The target, a secretion system C-terminal sorting domain-containing protein from Cecembia lonarensis, had the sequence: MVYQDGSNLLSSIVAIKVLERPEPIITLGYVLKENQNSHLNSVQLDVNFKHLKTPVQQVAFYVNDVFLGSSNSFPFTYIWDYVLPGSYRVKAIATDDFGGELVSDYIMVEIDQPNATQEEQGPLLINYSIGPNPTLDYLNLLFDSLESGWDIEVDIIGMSGDQAESYRTIMIGNEVTLDLGHLRPGSYLIYLKGSQKQFPVKRFVKR

The starting binder, a nanobody, was: DVQLVESGGGLVQPGGSLRLSCAASESISSSDIMAWYRQGPGEQRELVAVIFSGGALEYADSVKGRFTISRDNAKNMVYLLMSNLRPEDTAVYYCNRRGINPWGQGTQVTVSS

Computed backbone of the complex, before any changes:
Amino acid sequence: MVYQDGSNLLSSIVAIKVLERPEPIITLGYVLKENQNSHLNSVQLDVNFKHLKTPVQQVAFYVNDVFLGSSNSFPFTYIWDYVLPGSYRVKAIATDDFGGELVSDYIMVEIDQPNATQEEQGPLLINYSIGPNPTLDYLNLLFDSLESGWDIEVDIIGMSGDQAESYRTIMIGNEVTLDLGHLRPGSYLIYLKGSQKQFPVKRFVKR
Amino acid sequence: DVQLVESGGGLVQPGGSLRLSCAASESISSSDIMAWYRQGPGEQRELVAVIFSGGALEYADSVKGRFTISRDNAKNMVYLLMSNLRPEDTAVYYCNRRGINPWGQGTQVTVSS
Repeated sequence: MVYQDGSNLLSSIVAIKVLERPEPIITLGYVLKENQNSHLNSVQLDVNFKHLKTPVQQVAFYVNDVFLGSSNSFPFTYIWDYVLPGSYRVKAIATDDFGGELVSDYIMVEIDQPNATQEEQGPLLINYSIGPNPTLDYLNLLFDSLESGWDIEVDIIGMSGDQAESYRTIMIGNEVTLDLGHLRPGSYLIYLKGSQKQFPVKRFVKR
Repeated sequence: DVQLVESGGGLVQPGGSLRLSCAASESISSSDIMAWYRQGPGEQRELVAVIFSGGALEYADSVKGRFTISRDNAKNMVYLLMSNLRPEDTAVYYCNRRGINPWGQGTQVTVSS
């Protein structure tokens, strides 16, 4: 159609075919870190950008669609501490000062438990039952164990926050009997810890 | 004793998210039991989440799968990450160590459209 000013228009048309700009991209990654003060992992979350049009002012991180935290300065790293074993969907949202957002794809963060069949380097999980529940003065703990004489730390915390206590006791046979006569009526959690041993948290009602 | 200050509350729509923070005035030991409680209008205070000594976690049934408790020992911080918030999550939220520290003022979370 138009060649009347000729060469300039044809050059412009050819250049247009090449000039599509790539869309901005944010890429989310992670690195596992051991926490020296816990049996639980820490996860370092990192982001990389390509083809940014505006400076990033904040990166917000989401785990299973829950806001985890944000970073407001380069390199926009975030440390996620005390992560339980499990599978998590993580995404990042970068924002600029103009209300623009750039959303990453989800990544899966897999936190494994130690392989108990491969080695016994971590704490041994010992099952137990409690009763009676509700209880009046005494709570009996019956352990799934053939051993005796374990030192056990006991943490008890009230569901309404009125009472908490910690003390040590000794398993005799495969049982522990706790004198809870001093506790007010209510719902409680009990947590037990032993040397190289872990126990499930239990809930009981004190009458 | 360690002073604990809660923050991060606010007004949010149903389905929204918030992160509550608990700042400690001095170092919190990894062996300390740290917990979040909440008290709604006309209700008794209830446990929301707890980190036991040694790192074990427990949650109230009403918040399992929606709330996550965590701690940052380097910053002396404990967090409560709340998602998919519902009107019944409206409450003053309190951070507490072992349930024996005096209660602070808490931080208000209001879930309303």

The site centred on a target strand running from Asp155 to Gly158 and the loop after it. The nanobody's Phe52, in CDR2, lay on a hydrophobic patch formed by the target's Ile157, Leu189, Tyr191 and Val201, while its Ile33 and Ser53 met target Asp155. Framework residues Tyr37, Leu47 and Trp103 held the target segment from Gly158 to Gly161.

Every structure and binding effect described here was computed, not measured. Numbering is sequential along each chain and follows no antibody scheme. Each candidate was made from, and compared with, the best design so far, called the template.

The first candidate combined S30A in CDR1 with G55F in CDR2, where neither original residue had a steady contact with the target. It ranked lower, and no reliable binding mode emerged. A phenyl ring may have been hard to accommodate in place of glycine, though the two effects could not be separated.

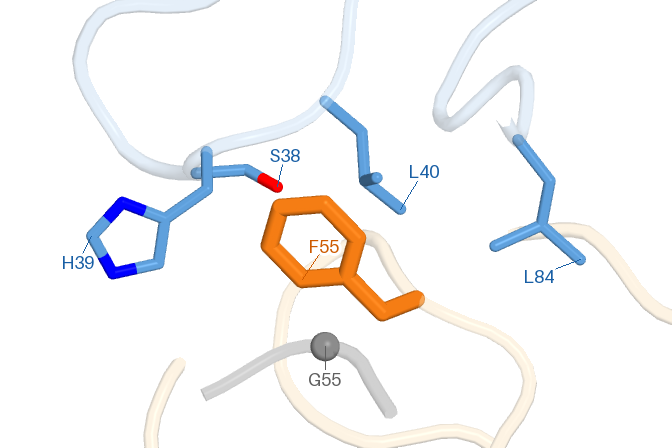
G55F overlaid on the earlier pose near target Ser38, His39, Leu40 and Leu84, with the old side chain gray, the new one orange and target residues blue. Only one of the repeated predictions is pictured each time, with dashes for its possible hydrogen bonds; the text goes by what most predictions agree on, which may be fewer bonds.

Next came S30E, S53T and Y59F. Of the old residues, only Ser53 engaged the target, through a hydrogen bond to Asp155. The modelled interface improved, and this became the template. In a shifted pose, Thr53 packed against target Asp155, bonded to it through both backbone and side chain, and also bonded to target Lys193. Glu30 hydrogen-bonded to target Tyr82, and Phe59 rested on target Leu84. The binder's Val50 and Leu57 also gained contacts, with target Ile157 and Tyr82 respectively. Threonine keeps serine's hydroxyl and adds a methyl group, which may have suited this polar spot, but the gain belonged to the set.

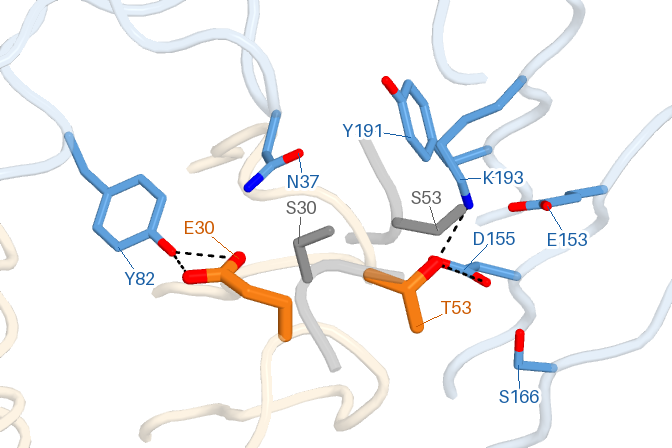
S53T and S30E, with target Asp155, Lys193 and Tyr82.

F52S replaced the ring that covered target Asp155, Ile157, Leu189, Tyr191 and Val201. Predicted binding was sharply reduced, and the nanobody could not be placed with confidence. A small hydroxyl side chain presumably could not bury the hydrophobic patch as phenylalanine had.

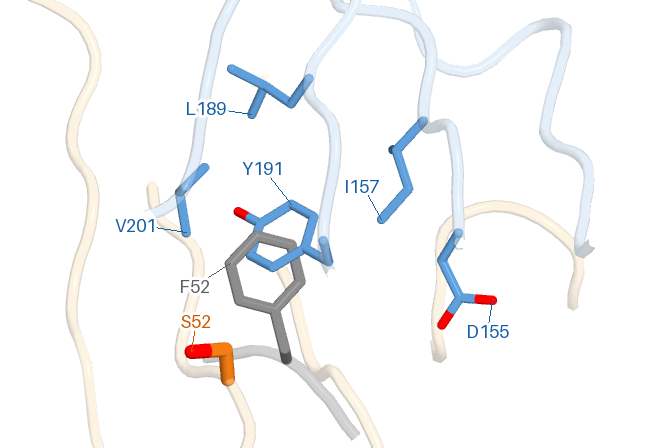
F52S against target Ile157, Leu189, Tyr191 and Val201.

The fourth candidate carried E30S, I33T and G99Y. Glu30 had bonded to target Tyr82, Ile33 had packed on target Asp155, and Gly99 in CDR3 had grazed target Gly161 to Ala164. Predicted affinity decreased. Ser30 made no lasting contact, and Tyr99 only skimmed target Ala164 to Ser166. Thr33 bonded to Asp155, but Thr53 lost its bonds to that residue and Val50 left target Ile157. New links from Phe59 and Asp61 to target Arg203 did not compensate, perhaps because the centre of the interface had been disturbed.

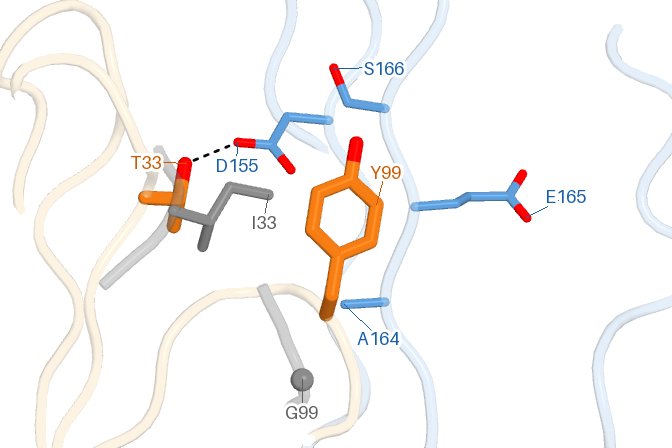
G99Y and I33T, with the old binder overlaid on the new pose, near target Asp155, Ala164, Glu165 and Ser166.

L57T and R98Y were then paired. Leu57 had nestled against target Leu40, Tyr82 and Leu84, whereas Arg98 only brushed target Ala164. The candidate ranked far lower, with no dependable pose. Threonine would cover that nonpolar cluster less well than leucine, although the bulky tyrosine might equally have been responsible.

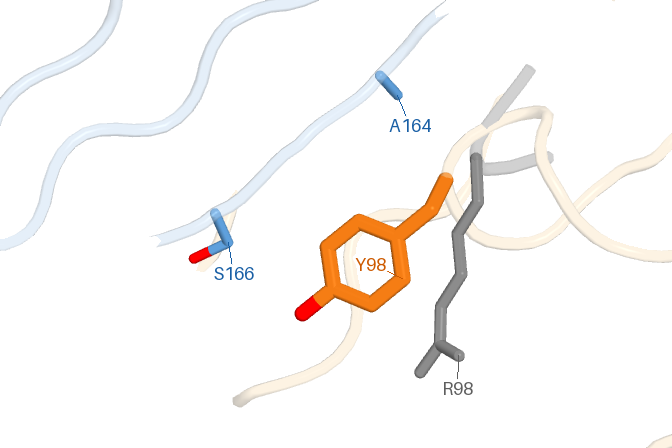
R98Y beside target Ala164 and Ser166.

A56G and I100G removed a methyl group that packed on target Tyr191 and a CDR3 side chain with no stable contact. Predicted affinity increased, and both glycines were carried forward. Gly56 hardly reached Tyr191, but Gly100 formed a backbone-to-backbone hydrogen bond with target Gly161. Glycine's flexibility may have let CDR3 approach the target loop, though neither substitution was tested alone.

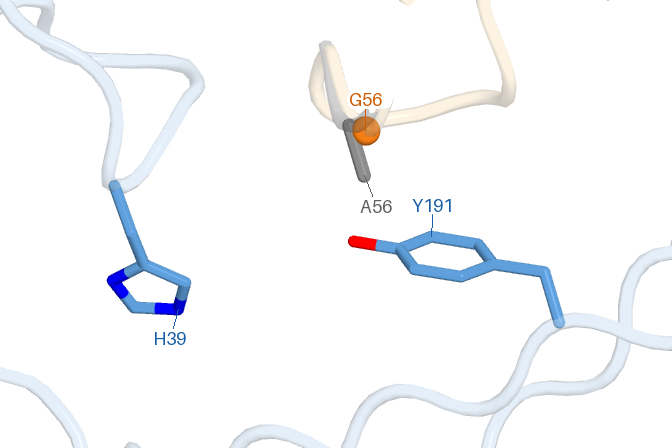
A56G near target His39 and Tyr191.

The seventh candidate brought together I33N, V50A and G99V. Ile33 and Val50 had packed on target Asp155 and Ile157 respectively, and Gly99 had skirted the target loop. Predicted binding was greatly reduced, and no convincing complex was obtained. Lost nonpolar packing on the strand, or crowding of the loop by a branched valine, could each have contributed.

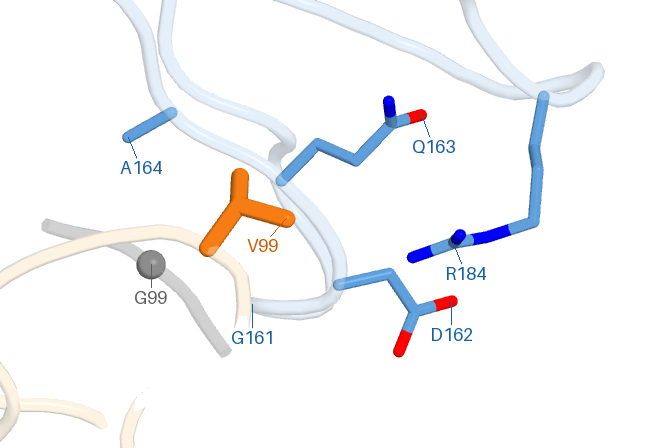
G99V overlaid on the earlier pose, beside target Gly161 to Ala164.

G55S and G56L added side chains to neighbouring CDR2 glycines, one lightly touching target Asn37, Ser38, Leu40 and Tyr82, the other target Tyr191. The modelled interface deteriorated markedly. Ser55 packed on target Ser38 to Leu40, Leu56 packed on target Tyr191 and Val201, and Glu58 paired with target Arg203. However, the pose shifted, and the binder's Arg19, Tyr37 and Val50 lost contacts with target Leu68, Met159 and Ile157 respectively. The added bulk probably won local packing at the expense of the overall fit.

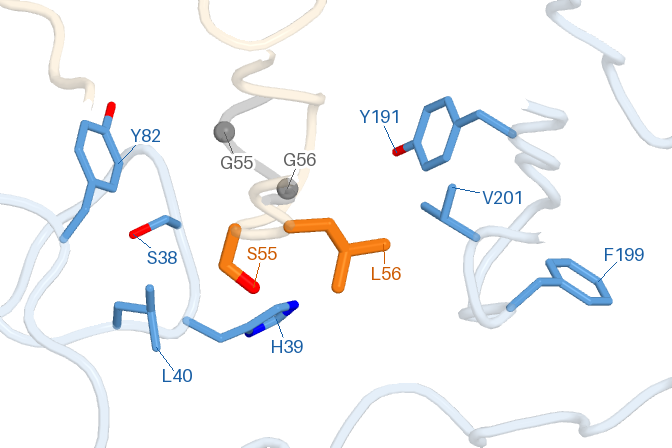
G55S and G56L among target Ser38, His39, Leu40, Tyr191 and Val201.

R98N was made alone, at a CDR3 position that only just reached target Ala164. It ranked higher and became the template. Asn98 touched Ala164 just as lightly, so the contacts did not explain the gain. A short, neutral side chain may simply have been easier to house than a long, charged one.

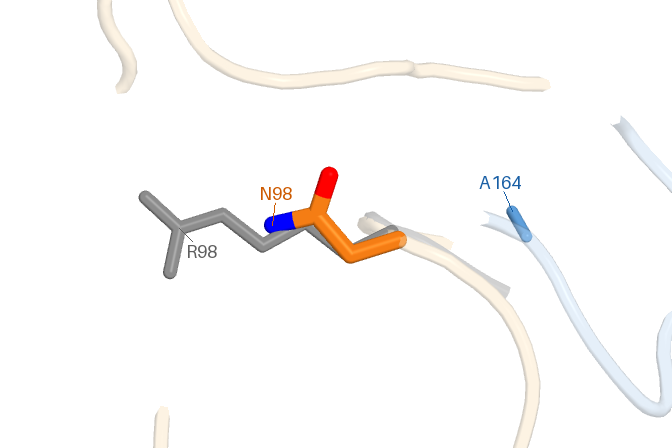
R98N next to target Ala164.

In CDR1, I33T and A35H altered the residue packing on target Asp155 and a small one at the edge of target Ile157. Predicted affinity decreased steeply, leaving the binding mode uncertain. Histidine may have been too large for the space above the strand, and threonine offered less nonpolar surface than isoleucine.

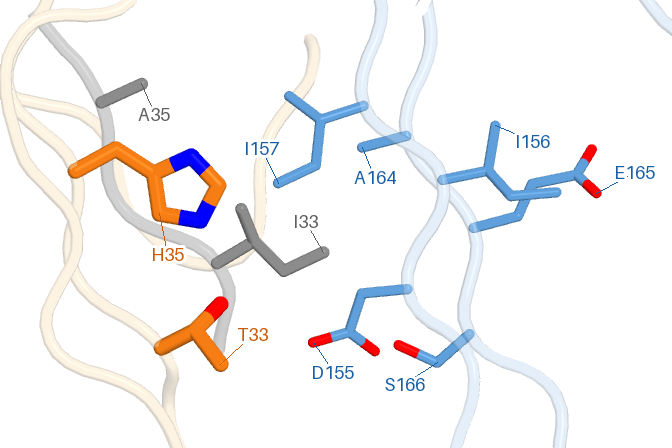
I33T and A35H along target Asp155, Ile156 and Ile157.

The eleventh candidate joined A35W with G55N. Ala35 had made glancing contact with target Ile157, and Gly55 with target Ser38, Leu40 and Tyr82. It ranked much lower. Trp35 packed on target Ile157, Gly161 and Ala164, and Asn55 on target Tyr82. Both Trp35 and the binder's Asn96 bonded to the backbone of Gly161, while Gly100 lost its bond there. The indole may have displaced CDR3 from the loop, although position 55 had also lost its glycine.

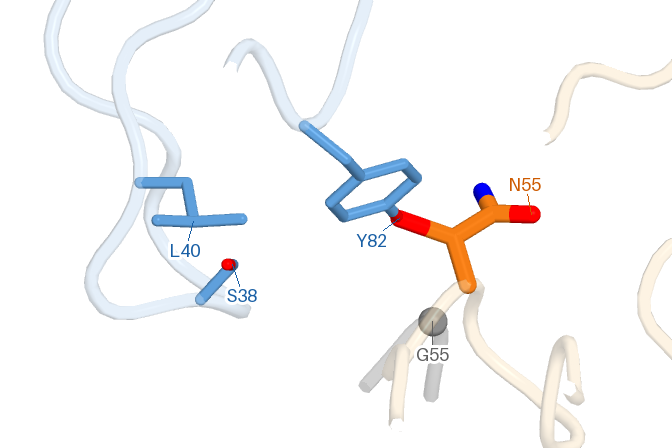
G55N near target Ser38, Leu40 and Tyr82.

E30S, now on its own, removed a glutamate that packed on target Asn37 and bonded to target Tyr82. Predicted binding was essentially unchanged, and the template kept Glu30. Ser30 had no steady partner, so these contacts appeared dispensable. By inference, the second candidate's gain owed more to S53T or Y59F, and the fourth's loss to I33T or G99Y.

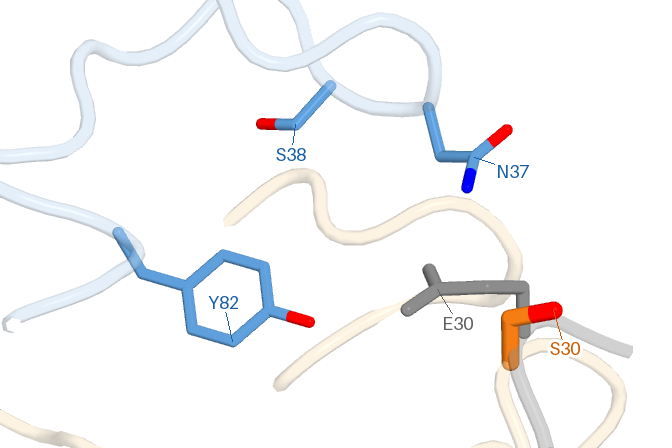
E30S with target Asn37, Ser38 and Tyr82.

E30R reversed the charge beside target Asn37 and Tyr82, while F52S again took the ring from the target's hydrophobic patch. The modelled interface deteriorated severely. Arg30 formed a salt bridge with target Asp81, and Ile33 gained some packing, but Ser52 reached only target Asp155 and Tyr191, and Leu47 lost target Leu189. Given the earlier result for F52S alone, the uncovered patch was the likely cause, and a peripheral ion pair did not offset it.

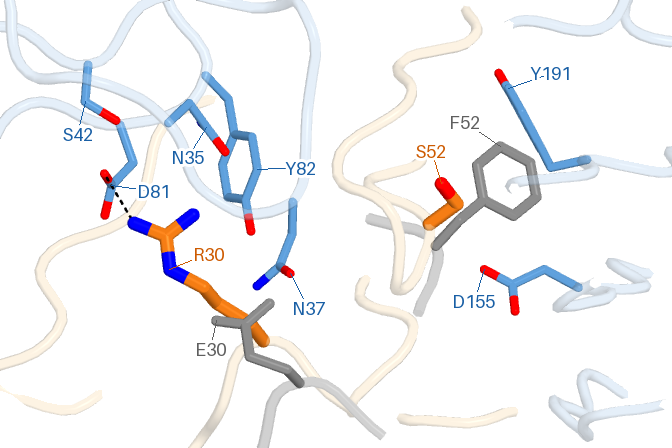
F52S and E30R, with target Asp155, Tyr191, Asp81 and Tyr82.

T53G and N98Y followed. Thr53 had bonded to target Asp155 and Lys193, and Asn98 had lain just within reach of target Ala164. Predicted affinity decreased greatly, and the modelling did not settle on a pose. Glycine lacked the hydroxyl for those side-chain bonds, but tyrosine at 98 had also accompanied an earlier large loss, so either could have been to blame.

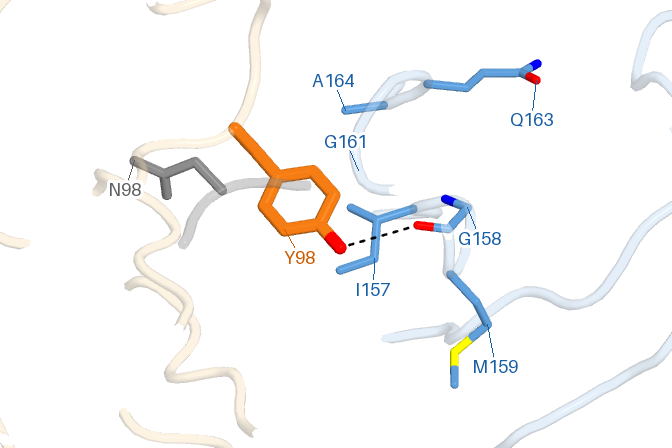
N98Y near target Ile157 to Met159, Gly161, Gln163 and Ala164.

G55S, G99D and G100D each replaced a glycine. Gly55 had brushed target Ser38, Leu40 and Tyr82, Gly99 had bordered the target loop, and Gly100 had made backbone bonds to target Gly161 and Asp162. Predicted binding was strongly reduced. None of the new residues held a steady contact, Glu30 left target Asn37, and framework Leu81 left target Val66 and Leu68. The aspartates may have restricted the CDR3 backbone and been repelled by Asp162.

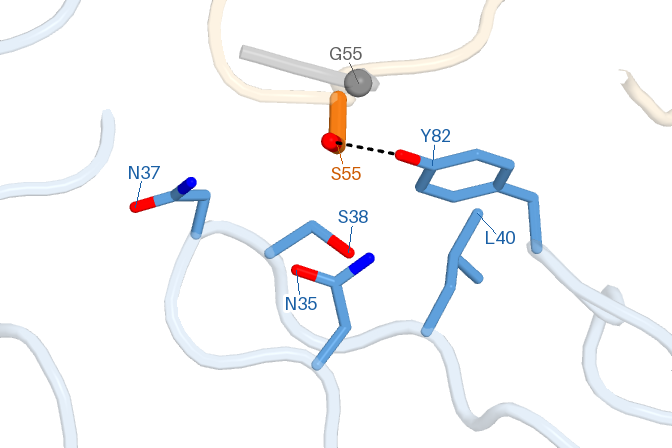
G55S near target Asn37, Ser38, Leu40 and Tyr82.

Another candidate combined E30S, I33H and V50A, at residues touching target Asn37 and Tyr82, Asp155, and Ile157 respectively. It ranked far below the template and yielded no trustworthy pose. Since E30S alone had been neutral, the loss probably came from the altered packing on the target strand at position 33, position 50 or both.

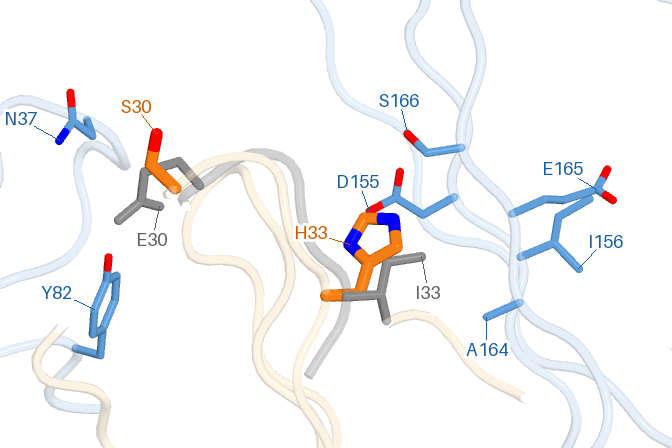
I33H and E30S overlaid on the earlier pose, near target Asp155, Asn37 and Tyr82.

The best design overall was the ninth candidate, carrying S30E, S53T, A56G, Y59F, R98N and I100G. It ranked far above the start, with a confidently predicted interface. Its sequence was: DVQLVESGGGLVQPGGSLRLSCAASESISESDIMAWYRQGPGEQRELVAVIFTGGGLEFADSVKGRFTISRDNAKNMVYLLMSNLRPEDTAVYYCNRNGGNPWGQGTQVTVSS

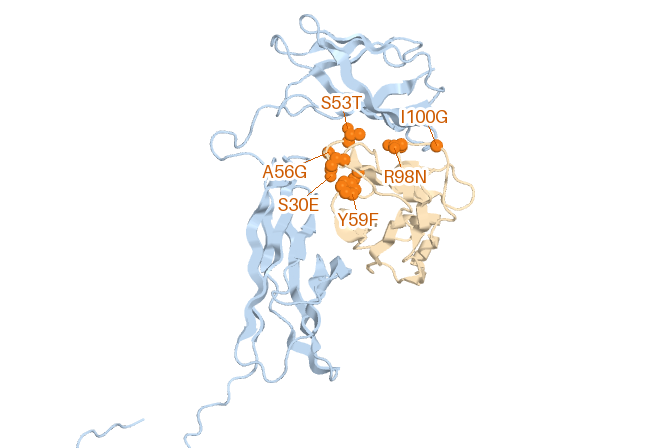
The final complex, with the target pale blue, the binder pale orange and side chains that differ from the start as orange spheres.

The predictions favored, most clearly, a large hydrophobic side chain at binder position 52, with phenylalanine covering target Ile157, Leu189, Tyr191 and Val201. Around it they favored threonine at 53 for target Asp155 and Lys193, aliphatic Ile33 and Val50 on the strand, and nonpolar Leu57 and Phe59 toward target Leu84, though these were only ever changed in combination. Framework Tyr37, Leu47 and Trp103 gripped the target loop but were never varied.

Elsewhere the predictions favored small residues: alanine at 35, asparagine at 98, and glycine at 55, 56, 99 and 100, the last bonding through its backbone to the target loop. Position 30 accepted glutamate or serine. The changes to avoid were stripping the ring from 52 and, on evidence from combined substitutions, placing polar residues at 33, trimming 50, adding bulk at the small positions, or setting acidic side chains beside target Asp162. New contacts were seldom an advantage in the models when they displaced those on the central strand and loop.